# A nanobody against a bacterial DUF1818 protein

The surface this nanobody covers takes in a stretch of helix, a neighboring strand and the loop between them, all belonging to a bacterial DUF1818 domain-containing protein. Every structure and outcome here is computed, reflecting a model's view of the interface rather than a laboratory measurement.

Target sequence: MERLIKSGVGWRIGWNPHAAEYKGLIGTDDWAIELTEAELNEFCRLLAQLADTMKQLTAELMDEEKIACEAESDLLWMEVEGYPHEYSLRFILNTGRCAEGKWNASAIPGLLQAARMLKVF

Starting nanobody: QVQLVESGGGSVQAGGSLRLSCAASGRISSGYSFAWFRQAPGKERENVAVINGTGGIKYYAESVKGRFTISRDNAKNTVYLQMNSLKPEDTAVYYCAAANSSNKFGVSESYFDYWGQGTQVTVSS

Predicted structure:
């Protein structure tokens, strides 16, 4: 009941409350990275902030303008790059594990929707 | 009311670095966003970088991405622009700008209410 795995083409996100330390999972079809609860919460929060920022910039920018926005906390760094309604995502953990990953633009709508569902907590 | 004073401009050869500072005074809160704009001779003023009120979200124009870094020190009410790998095309008067951005994020000139006097940056080839 409480375990949750969501996926689509090019993305995965999961939550396992029964895991001892690494309750979160993010990735693509080809790779996945385990996250602590705090890291997963920050990933979802920063992704939503970046998506909201890109949406706001749609009104200020021409369709042909390529842009980049960054978000950072103590736990991770994230960047979206591309157009306000078609952009890729990169992240880097700022913790000692030094993990990083990237999602293609086609994965972002599904990943964002899934991450917002998890943000309920 | 907010007052902004830029410093750190000057002349440098291509490939060099400069760090601009913008000291903010007056009724500043953590909700204010800050931006750097620049205006080259004969050109319209353009956005270079924006940092939101908490410092957690940054925007960069494509022409400076990877070379410039915006940051802020809330204890000093100061915003910085670190400019690396400078090119002659970066030659301009650089302006610091501020807006109360609570829950909004913007990059256009009209979004910003307060402006500094500008500082000249000249990059020679």
């Amino acid at each position: 009941m409480e375990r949750l795995i969501k996926s689509g083409v090019g993305w995965r996100i999961g939550w396992n409350p029964h895991a001892a330390e690494y309750k979160g999972l993010i990735g693509t079809d080809d790779w996945a990275i385990e996250l602590t609860e705090a890291e997963l919460n920050e990933f979802c929060r920063l992704l939503a902030q970046l998506a909201d920022t890109m949406k706001q910039l749609t009104a200020e920018l021409m369709d042909e303008e390529k842009i980049a926005c960054e978000a950072e906390s103590d736990l991770l760094w994230m960047e979206v790059e591309g157009y306000p309604h078609e952009y890729s995502l990169r992240f880097i953990l700022n913790t000692g594990r030094c993990a990083e990953g990237k999602w293609n633009a086609s994965a972002i709508p599904g990943l964002l929707q899934a991450a917002r569902m998890l943000k309920v907590f | 009311q907010v007052q902004l004073v830029e410093s750190g401009g000057g002349s440098v050869q291509a490939g060099g670095s400069l760090r601009l500072s913008c000291a903010a005074s007056g009724r500043i809160s953590s909700g204010y966003s800050f931006a750097w704009f620049r205006q080259a001779p004969g050109k319209e003023r353009e956005n270079v970088a924006v940092i939101n009120g908490t410092g957690g979200i940054k925007y960069y124009a494509e022409s400076v991405k990877g070379r410039f870094t915006i940051s802020r020190d809330n204890a000093k009410n100061t915003v910085y622009l670190q400019m690396n790998s400078l090119k002659p095309e970066d030659t301009a008067v650089y302006y610091c700008a501020a807006a109360n951005s609570s829950n909004k994020f913007g990059v256009s000139e009209s979004y910003f209410d307060y402006w500094g006097q500008g500082t000249q940056v000249t990059v020679s080839s």

Residues are numbered sequentially along each chain, with no antibody numbering scheme. Substitutions are always in the binder, and each step is compared with the parent, the best design so far.

At the start, the binder's CDR2 and adjacent framework pair backbone to backbone with target A68, E70 and E72. Binder K65 forms salt bridges with target E79 and E81, while CDR3 lies against the helix.

## The helix and the loops that face it

Problem 1. In CDR3, V107 packs against target L57 and E60, and both V107 and S108 hydrogen-bond to E60 through the backbone. Is V107Y/S108N likely to make the binder stickier?

Solution. No, it is predicted to be far less sticky, and the parent stays. The model finds no reliable binding arrangement. Tyrosine may be too bulky for the valine's place, though this step cannot separate the two substitutions.

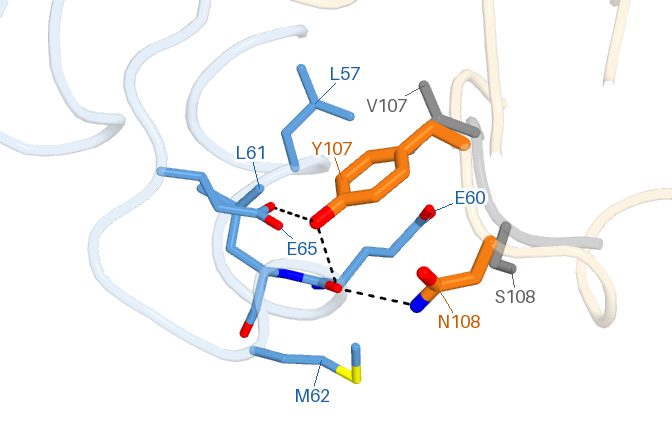
V107Y/S108N near target L57, E60 and L61, with old side chains in gray, new ones in orange and target residues in blue. Each close-up shows one of several predicted models, with close polar atoms joined by dashes; the text follows the consensus of the predictions, so the two can differ.

Problem 2. Binder S108 meets target E60 through a backbone hydrogen bond. If S108A were adopted, would it be worth keeping?

Solution. Not especially; predicted binding barely changes, so the parent stays. Alanine makes the same backbone bond, which suggests that the serine hydroxyl adds little here.

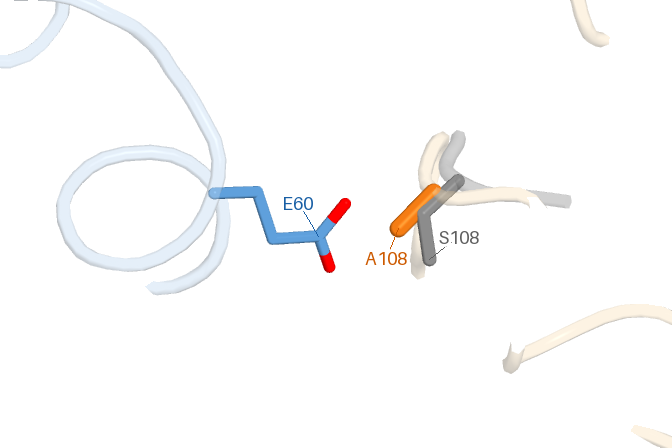
S108A beside target E60.

Problem 3. In CDR2, I57 rests against target A71. Is I57N a gain or a loss for binding?

Solution. Seemingly a large loss, by prediction, and it is dropped. No convincing complex emerges. Asparagine is close to isoleucine in size but polar, so the likely cost is the loss of a nonpolar contact beside the paired strands.

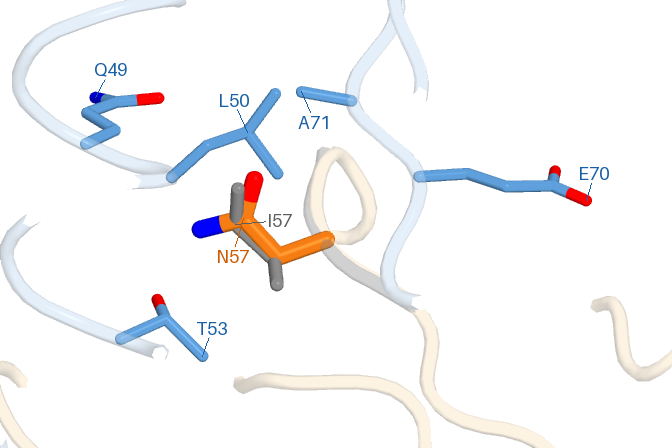
I57N, laid onto the parent's pose, near target Q49, L50, T53 and A71.

Problem 4. Binder V107 lies against target L57 and E60. Is V107D likely to make the binder stickier?

Solution. No, it is expected to be far less sticky, and the parent remains. The model cannot place this variant with confidence. Aspartate puts a negative charge beside a leucine and a glutamate, probably sacrificing hydrophobic packing and adding repulsion.

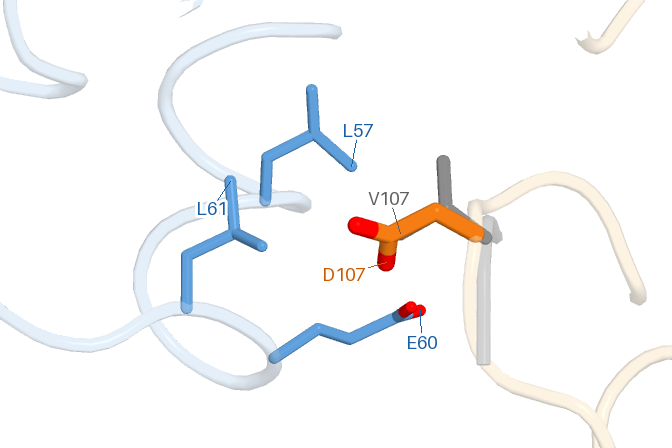
V107D, laid onto the parent's pose, near target L57, E60 and L61.

Problem 5. Would V107Y alone, replacing the valine that touches target L57 and E60, be worth keeping?

Solution. No, predicted binding declines sharply, again without a dependable pose. Tyrosine is therefore enough to reproduce the loss in step 1. Together with the aspartate result, this suggests a site suited to a compact, nonpolar side chain.

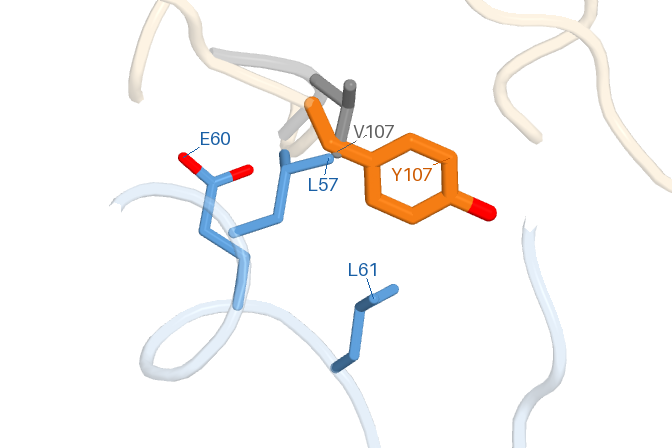
V107Y near target L57, E60 and L61.

## The strand and the neighboring helix

Problem 6. In CDR2, Y59 packs against target L57, I67 and C69, while CDR3's S108 has its backbone bond to target E60. Is Y59I/S108P a gain or a loss?

Solution. Seemingly neither; the prediction is a wash, and the parent stays. Isoleucine reaches the same three residues, so an aromatic ring appears unnecessary. Proline trades the backbone bond for packing against E60. Binder V107 loses its packing on E60, while binder I57 and K65 pick up target Q49 and E81, respectively. K65 also nears the like-charged target R90. These shifts may cancel.

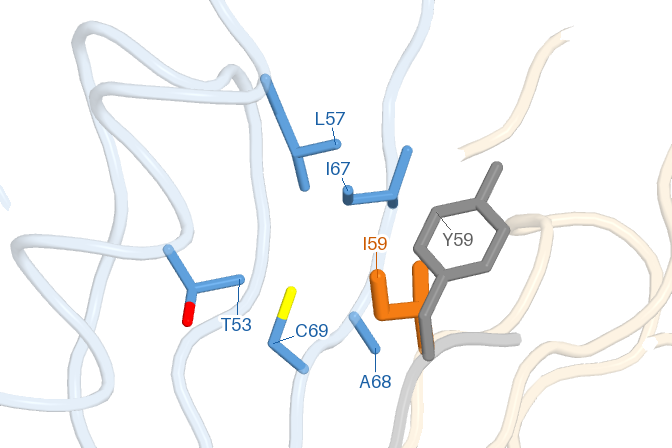
Y59I near target L57, I67 and C69.

Problem 7. In CDR3, F105 packs against target T53 and L57 and has a backbone bond to Q56. Binder S108 bonds to target E60. Is F105Y/S108T likely to make the binder stickier?

Solution. No, the model expects it to be far less sticky, and the pair is discarded. No trustworthy pose is found. The added hydroxyl at 105 may fit poorly against the helix, or the branched threonine may disturb the loop; neither is tested alone.

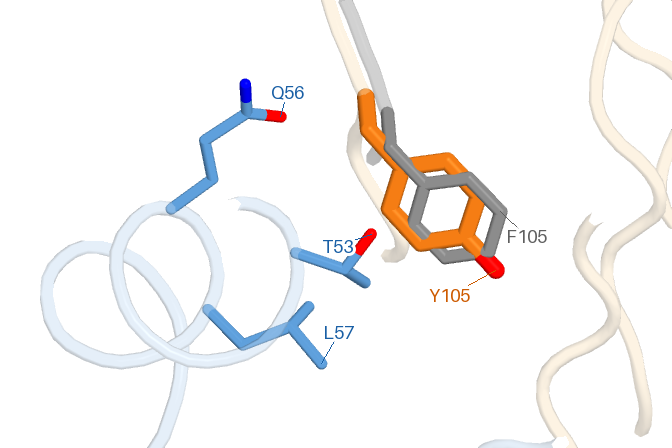
F105Y near target T53, Q56 and L57.

Problem 8. Binder Y59 spans target L57, I67 and C69. If Y59T were adopted, would it be worth keeping?

Solution. Yes, predicted binding improves greatly, and this becomes the parent. Threonine keeps I67 and C69 but no longer reaches L57. Binder I57 now touches target Q49, binder K65 packs against target E81, and binder S108 adds a hydrogen bond to target E60. Threonine suits strands and may help the surfaces settle together, but the contacts do not fully explain so large a gain.

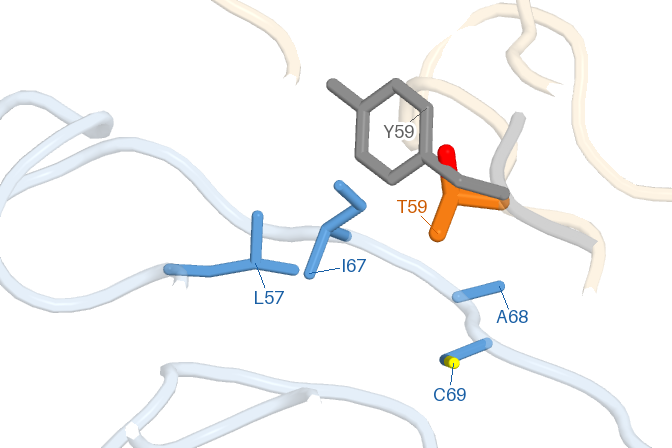
Y59T near target L57, I67 and C69.

Problem 9. In CDR2, G53 has no lasting contact with the target, and T59 touches target I67 and C69. Is G53D/T59Y a gain or a loss?

Solution. Seemingly a loss in predicted binding, so the parent stays. Aspartate finds no steady partner, and tyrosine regains target L57. Binder G56 pairs with the backbone of target E72, and binder V107 reaches target L61. More contacts evidently need not mean a better design. Undoing step 8 is the likely cause, although the aspartate may contribute.

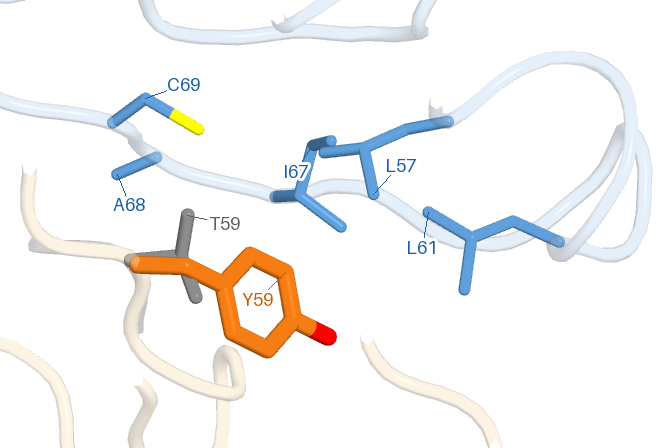
T59Y near target L57, L61, I67 and C69.

Problem 10. In CDR2, G55 makes no steady contact. Binder F105 lies on target T53 and L57, with a backbone bond to Q56. Is G55N/F105M likely to make the binder stickier?

Solution. Yes, it is predicted to be stickier, and both substitutions carry forward. Asparagine only grazes target Q49, while methionine keeps all of phenylalanine's contacts. Binder I57 shifts from target A71 to T53. A flexible, nonpolar methionine may mold better to the helix, but the credit belongs to the pair.

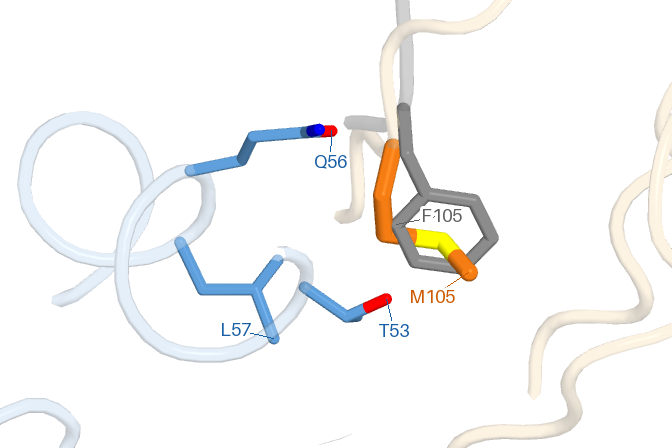
F105M near target T53, Q56 and L57.

Problem 11. Binder I57 now packs against target Q49 and T53. Would I57V be worth keeping?

Solution. Not especially; modelled binding barely changes, and isoleucine stays. Valine keeps Q49 and touches target L50 in place of T53. Unlike asparagine, it preserves a branched hydrocarbon side chain, which seems to matter more than the exact partner.

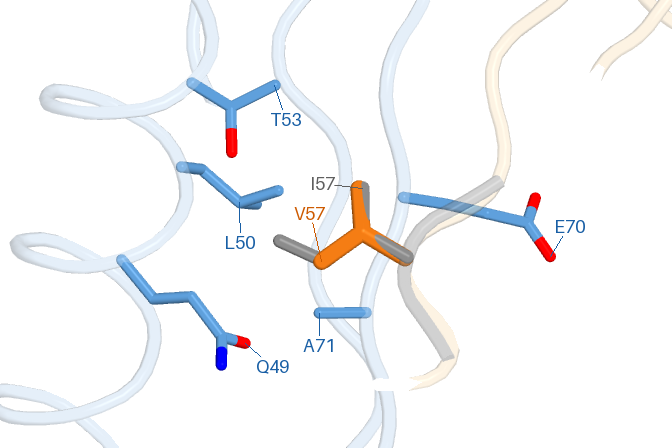
I57V near target Q49, L50 and T53.

Problem 12. Binder N55 brushes target Q49, and binder S108 has both its backbone bond and a further hydrogen bond to target E60. Is N55H/S108D a gain or a loss?

Solution. Seemingly a large loss in the model, and it is not kept. Histidine hydrogen-bonds to Q49, but aspartate retains only the backbone bond to E60, and binder I57 leaves target T53. Repulsion between the aspartate and E60 is plausible, though the histidine cannot be cleared.

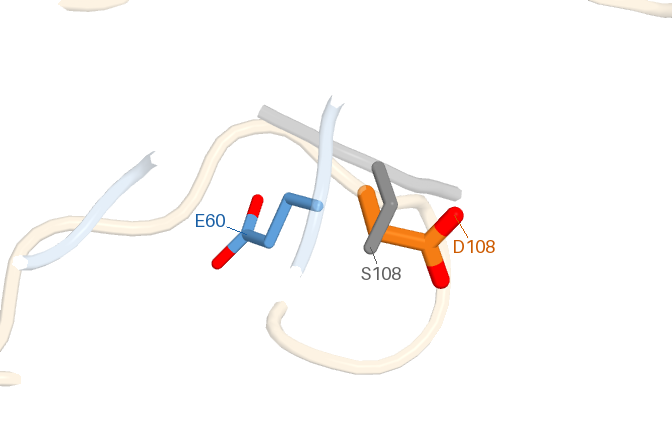
S108D beside target E60.

Problem 13. Binder T59 touches target I67 and C69, and binder S108 hydrogen-bonds to target E60. Is T59I/S108A likely to make the binder stickier?

Solution. No, predicted binding is about unchanged, and the parent stays. Isoleucine adds target L57, while binder M105 moves from that leucine to target Q56. Alanine keeps only the backbone bond. Isoleucine thus matches threonine here, yet only matched tyrosine in step 6. The accompanying residues differ, so position 59 yields no simple rule about size.

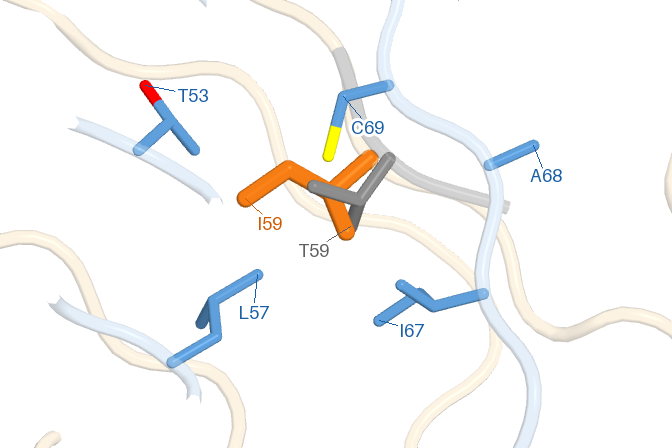
T59I near target L57, I67 and C69.

## The face of the helix

Problem 14. Binder I57 packs against target Q49 and T53. Binder M105 packs against target T53 and L57, with a backbone bond to Q56. Would I57T/M105N be worth keeping?

Solution. No, predicted binding declines steeply. Threonine hydrogen-bonds to Q49, and binder N55 packs there too. Asparagine 105 keeps T53 and adds packing and a hydrogen bond with Q56, but loses target L57. Binder S108 also loses its extra bond to target E60. The new polar bonds probably fail to repay the hydrophobic packing given up, though the two substitutions cannot be weighed separately.

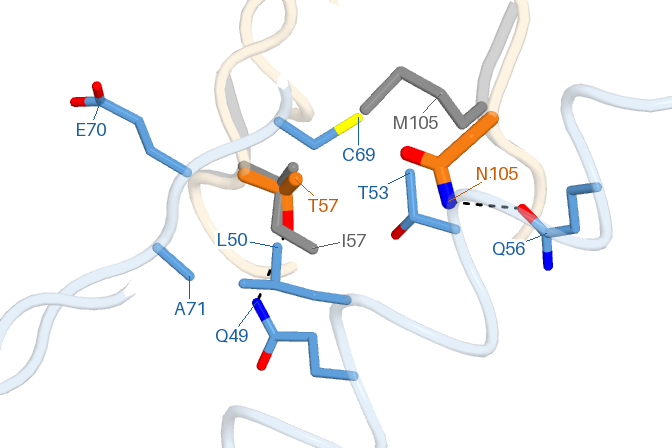
I57T/M105N near target Q49, T53 and Q56.

Problem 15. Binder I57 rests on target Q49 and T53, and binder S108 bonds to target E60. Is I57K/S108F a gain or a loss?

Solution. Seemingly a large predicted loss, so the parent remains. The model settles on no credible complex. A charged lysine may suit position 57 as poorly as asparagine does, and phenylalanine may crowd CDR3. Either could be responsible.

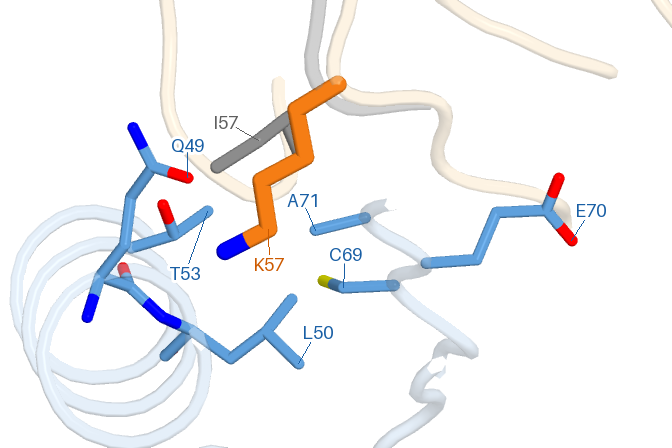
I57K, laid onto the parent's pose, near target Q49, T53 and E70.

Problem 16. Binder I57 contacts target Q49 and T53, while G106 in CDR3 only skims target E60. Is I57R/G106S likely to make the binder stickier?

Solution. No, it is computed to be far less sticky and is set aside. Its placement on the target is again uncertain. The result fits the poor showing of other polar residues at 57, although serine's own effect is unknown.

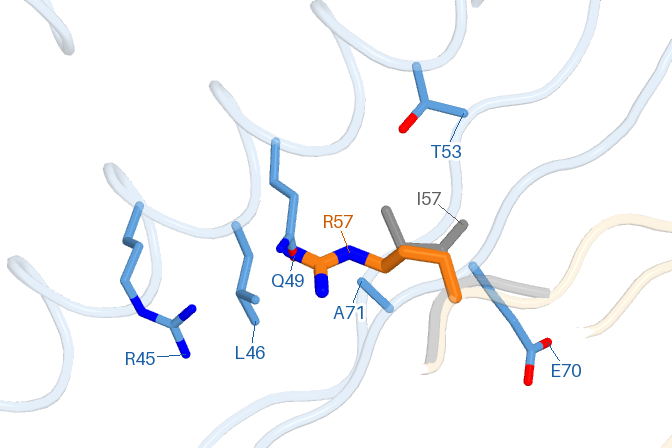
I57R, laid onto the parent's pose, near target R45, Q49, T53 and E70.

Problem 17. Binder G106 makes only glancing contact with target E60, and Y111, also in CDR3, has no steady partner. Would G106R/Y111N be worth keeping?

Solution. Yes, predicted binding improves, and the pair joins the parent. Arginine forms a salt bridge with E60, and asparagine hydrogen-bonds to it. Binder S108 gives up its extra bond to E60, and binder I57 loses target T53. Surrounding the glutamate with a positive charge and a hydrogen-bond donor probably outweighs these losses, though each substitution's share is unknown.

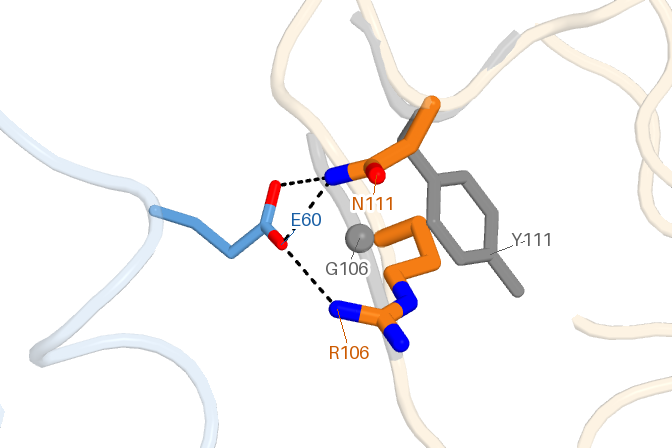
G106R/Y111N around target E60.

Problem 18. Binder V107 packs against target L57 and E60 and has a backbone bond to E60. Is V107P a gain or a loss?

Solution. Seemingly a large loss in predicted binding, and valine stays. Proline keeps both packing contacts but, lacking a backbone NH, loses the hydrogen bond. Binder M105 loses its bond to target Q56 and its packing on target L57, while binder T59 gains contact with target C69. A compact nonpolar residue is apparently not enough: the loop also seems to need its backbone bond and shape.

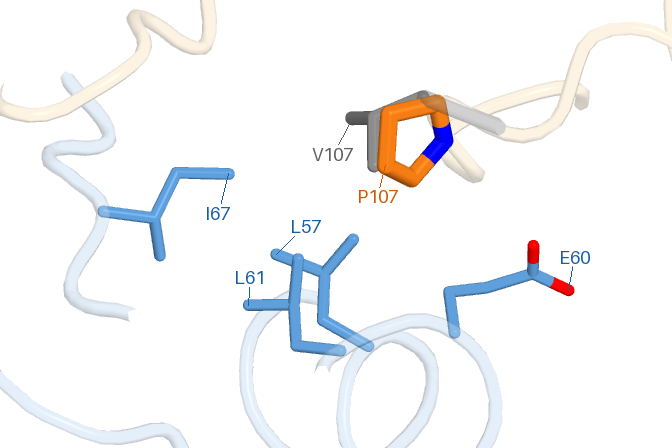
V107P near target L57, E60 and L61.

## The whole interface

The best design comes from step 17 and carries G55N/Y59T/F105M/G106R/Y111N. It is predicted to bind far better than the starting nanobody, with a confidently modelled interface.

Final nanobody: QVQLVESGGGSVQAGGSLRLSCAASGRISSGYSFAWFRQAPGKERENVAVINGTNGIKTYAESVKGRFTISRDNAKNTVYLQMNSLKPEDTAVYYCAAANSSNKMRVSESNFDYWGQGTQVTVSS

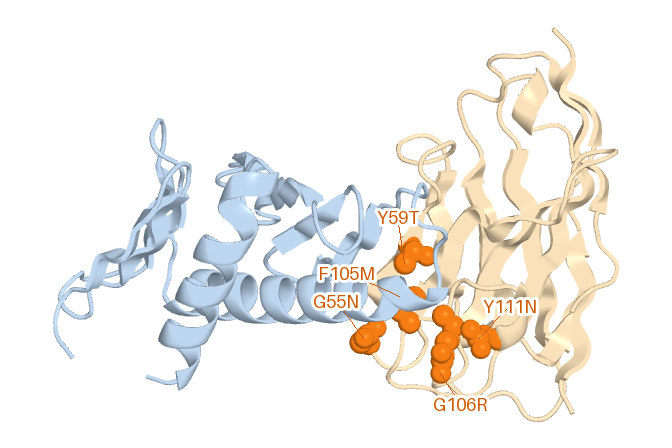
The final complex, with the target in pale blue, the binder in pale orange and side chains that differ from the start as orange spheres.

Along the target's strand, the predictions favor a binder whose K58 and Y60 pair with the backbone of target E70 and A68, and whose K65 forms salt bridges with target E79 and E81. These positions are never varied, so their importance is inferred from contacts alone. At binder 59, near target I67, threonine is favored over tyrosine, and isoleucine may also serve. Binder 57, near target Q49, appears to need a branched nonpolar residue, isoleucine or valine; every variant with a polar or charged residue there fares much worse.

Along the helix, the predictions favor a nonpolar residue such as methionine at binder 105, against target T53 and L57, and valine at binder 107 with its backbone bond intact. Target E60 is best served by arginine at binder 106 together with asparagine at 111, while binder 108 accepts serine or alanine. The predictions argue against tyrosine, aspartate or proline at 107. Less certainly, since the evidence comes from paired substitutions, they also argue against polar groups at 105 and acidic or bulky side chains at 108.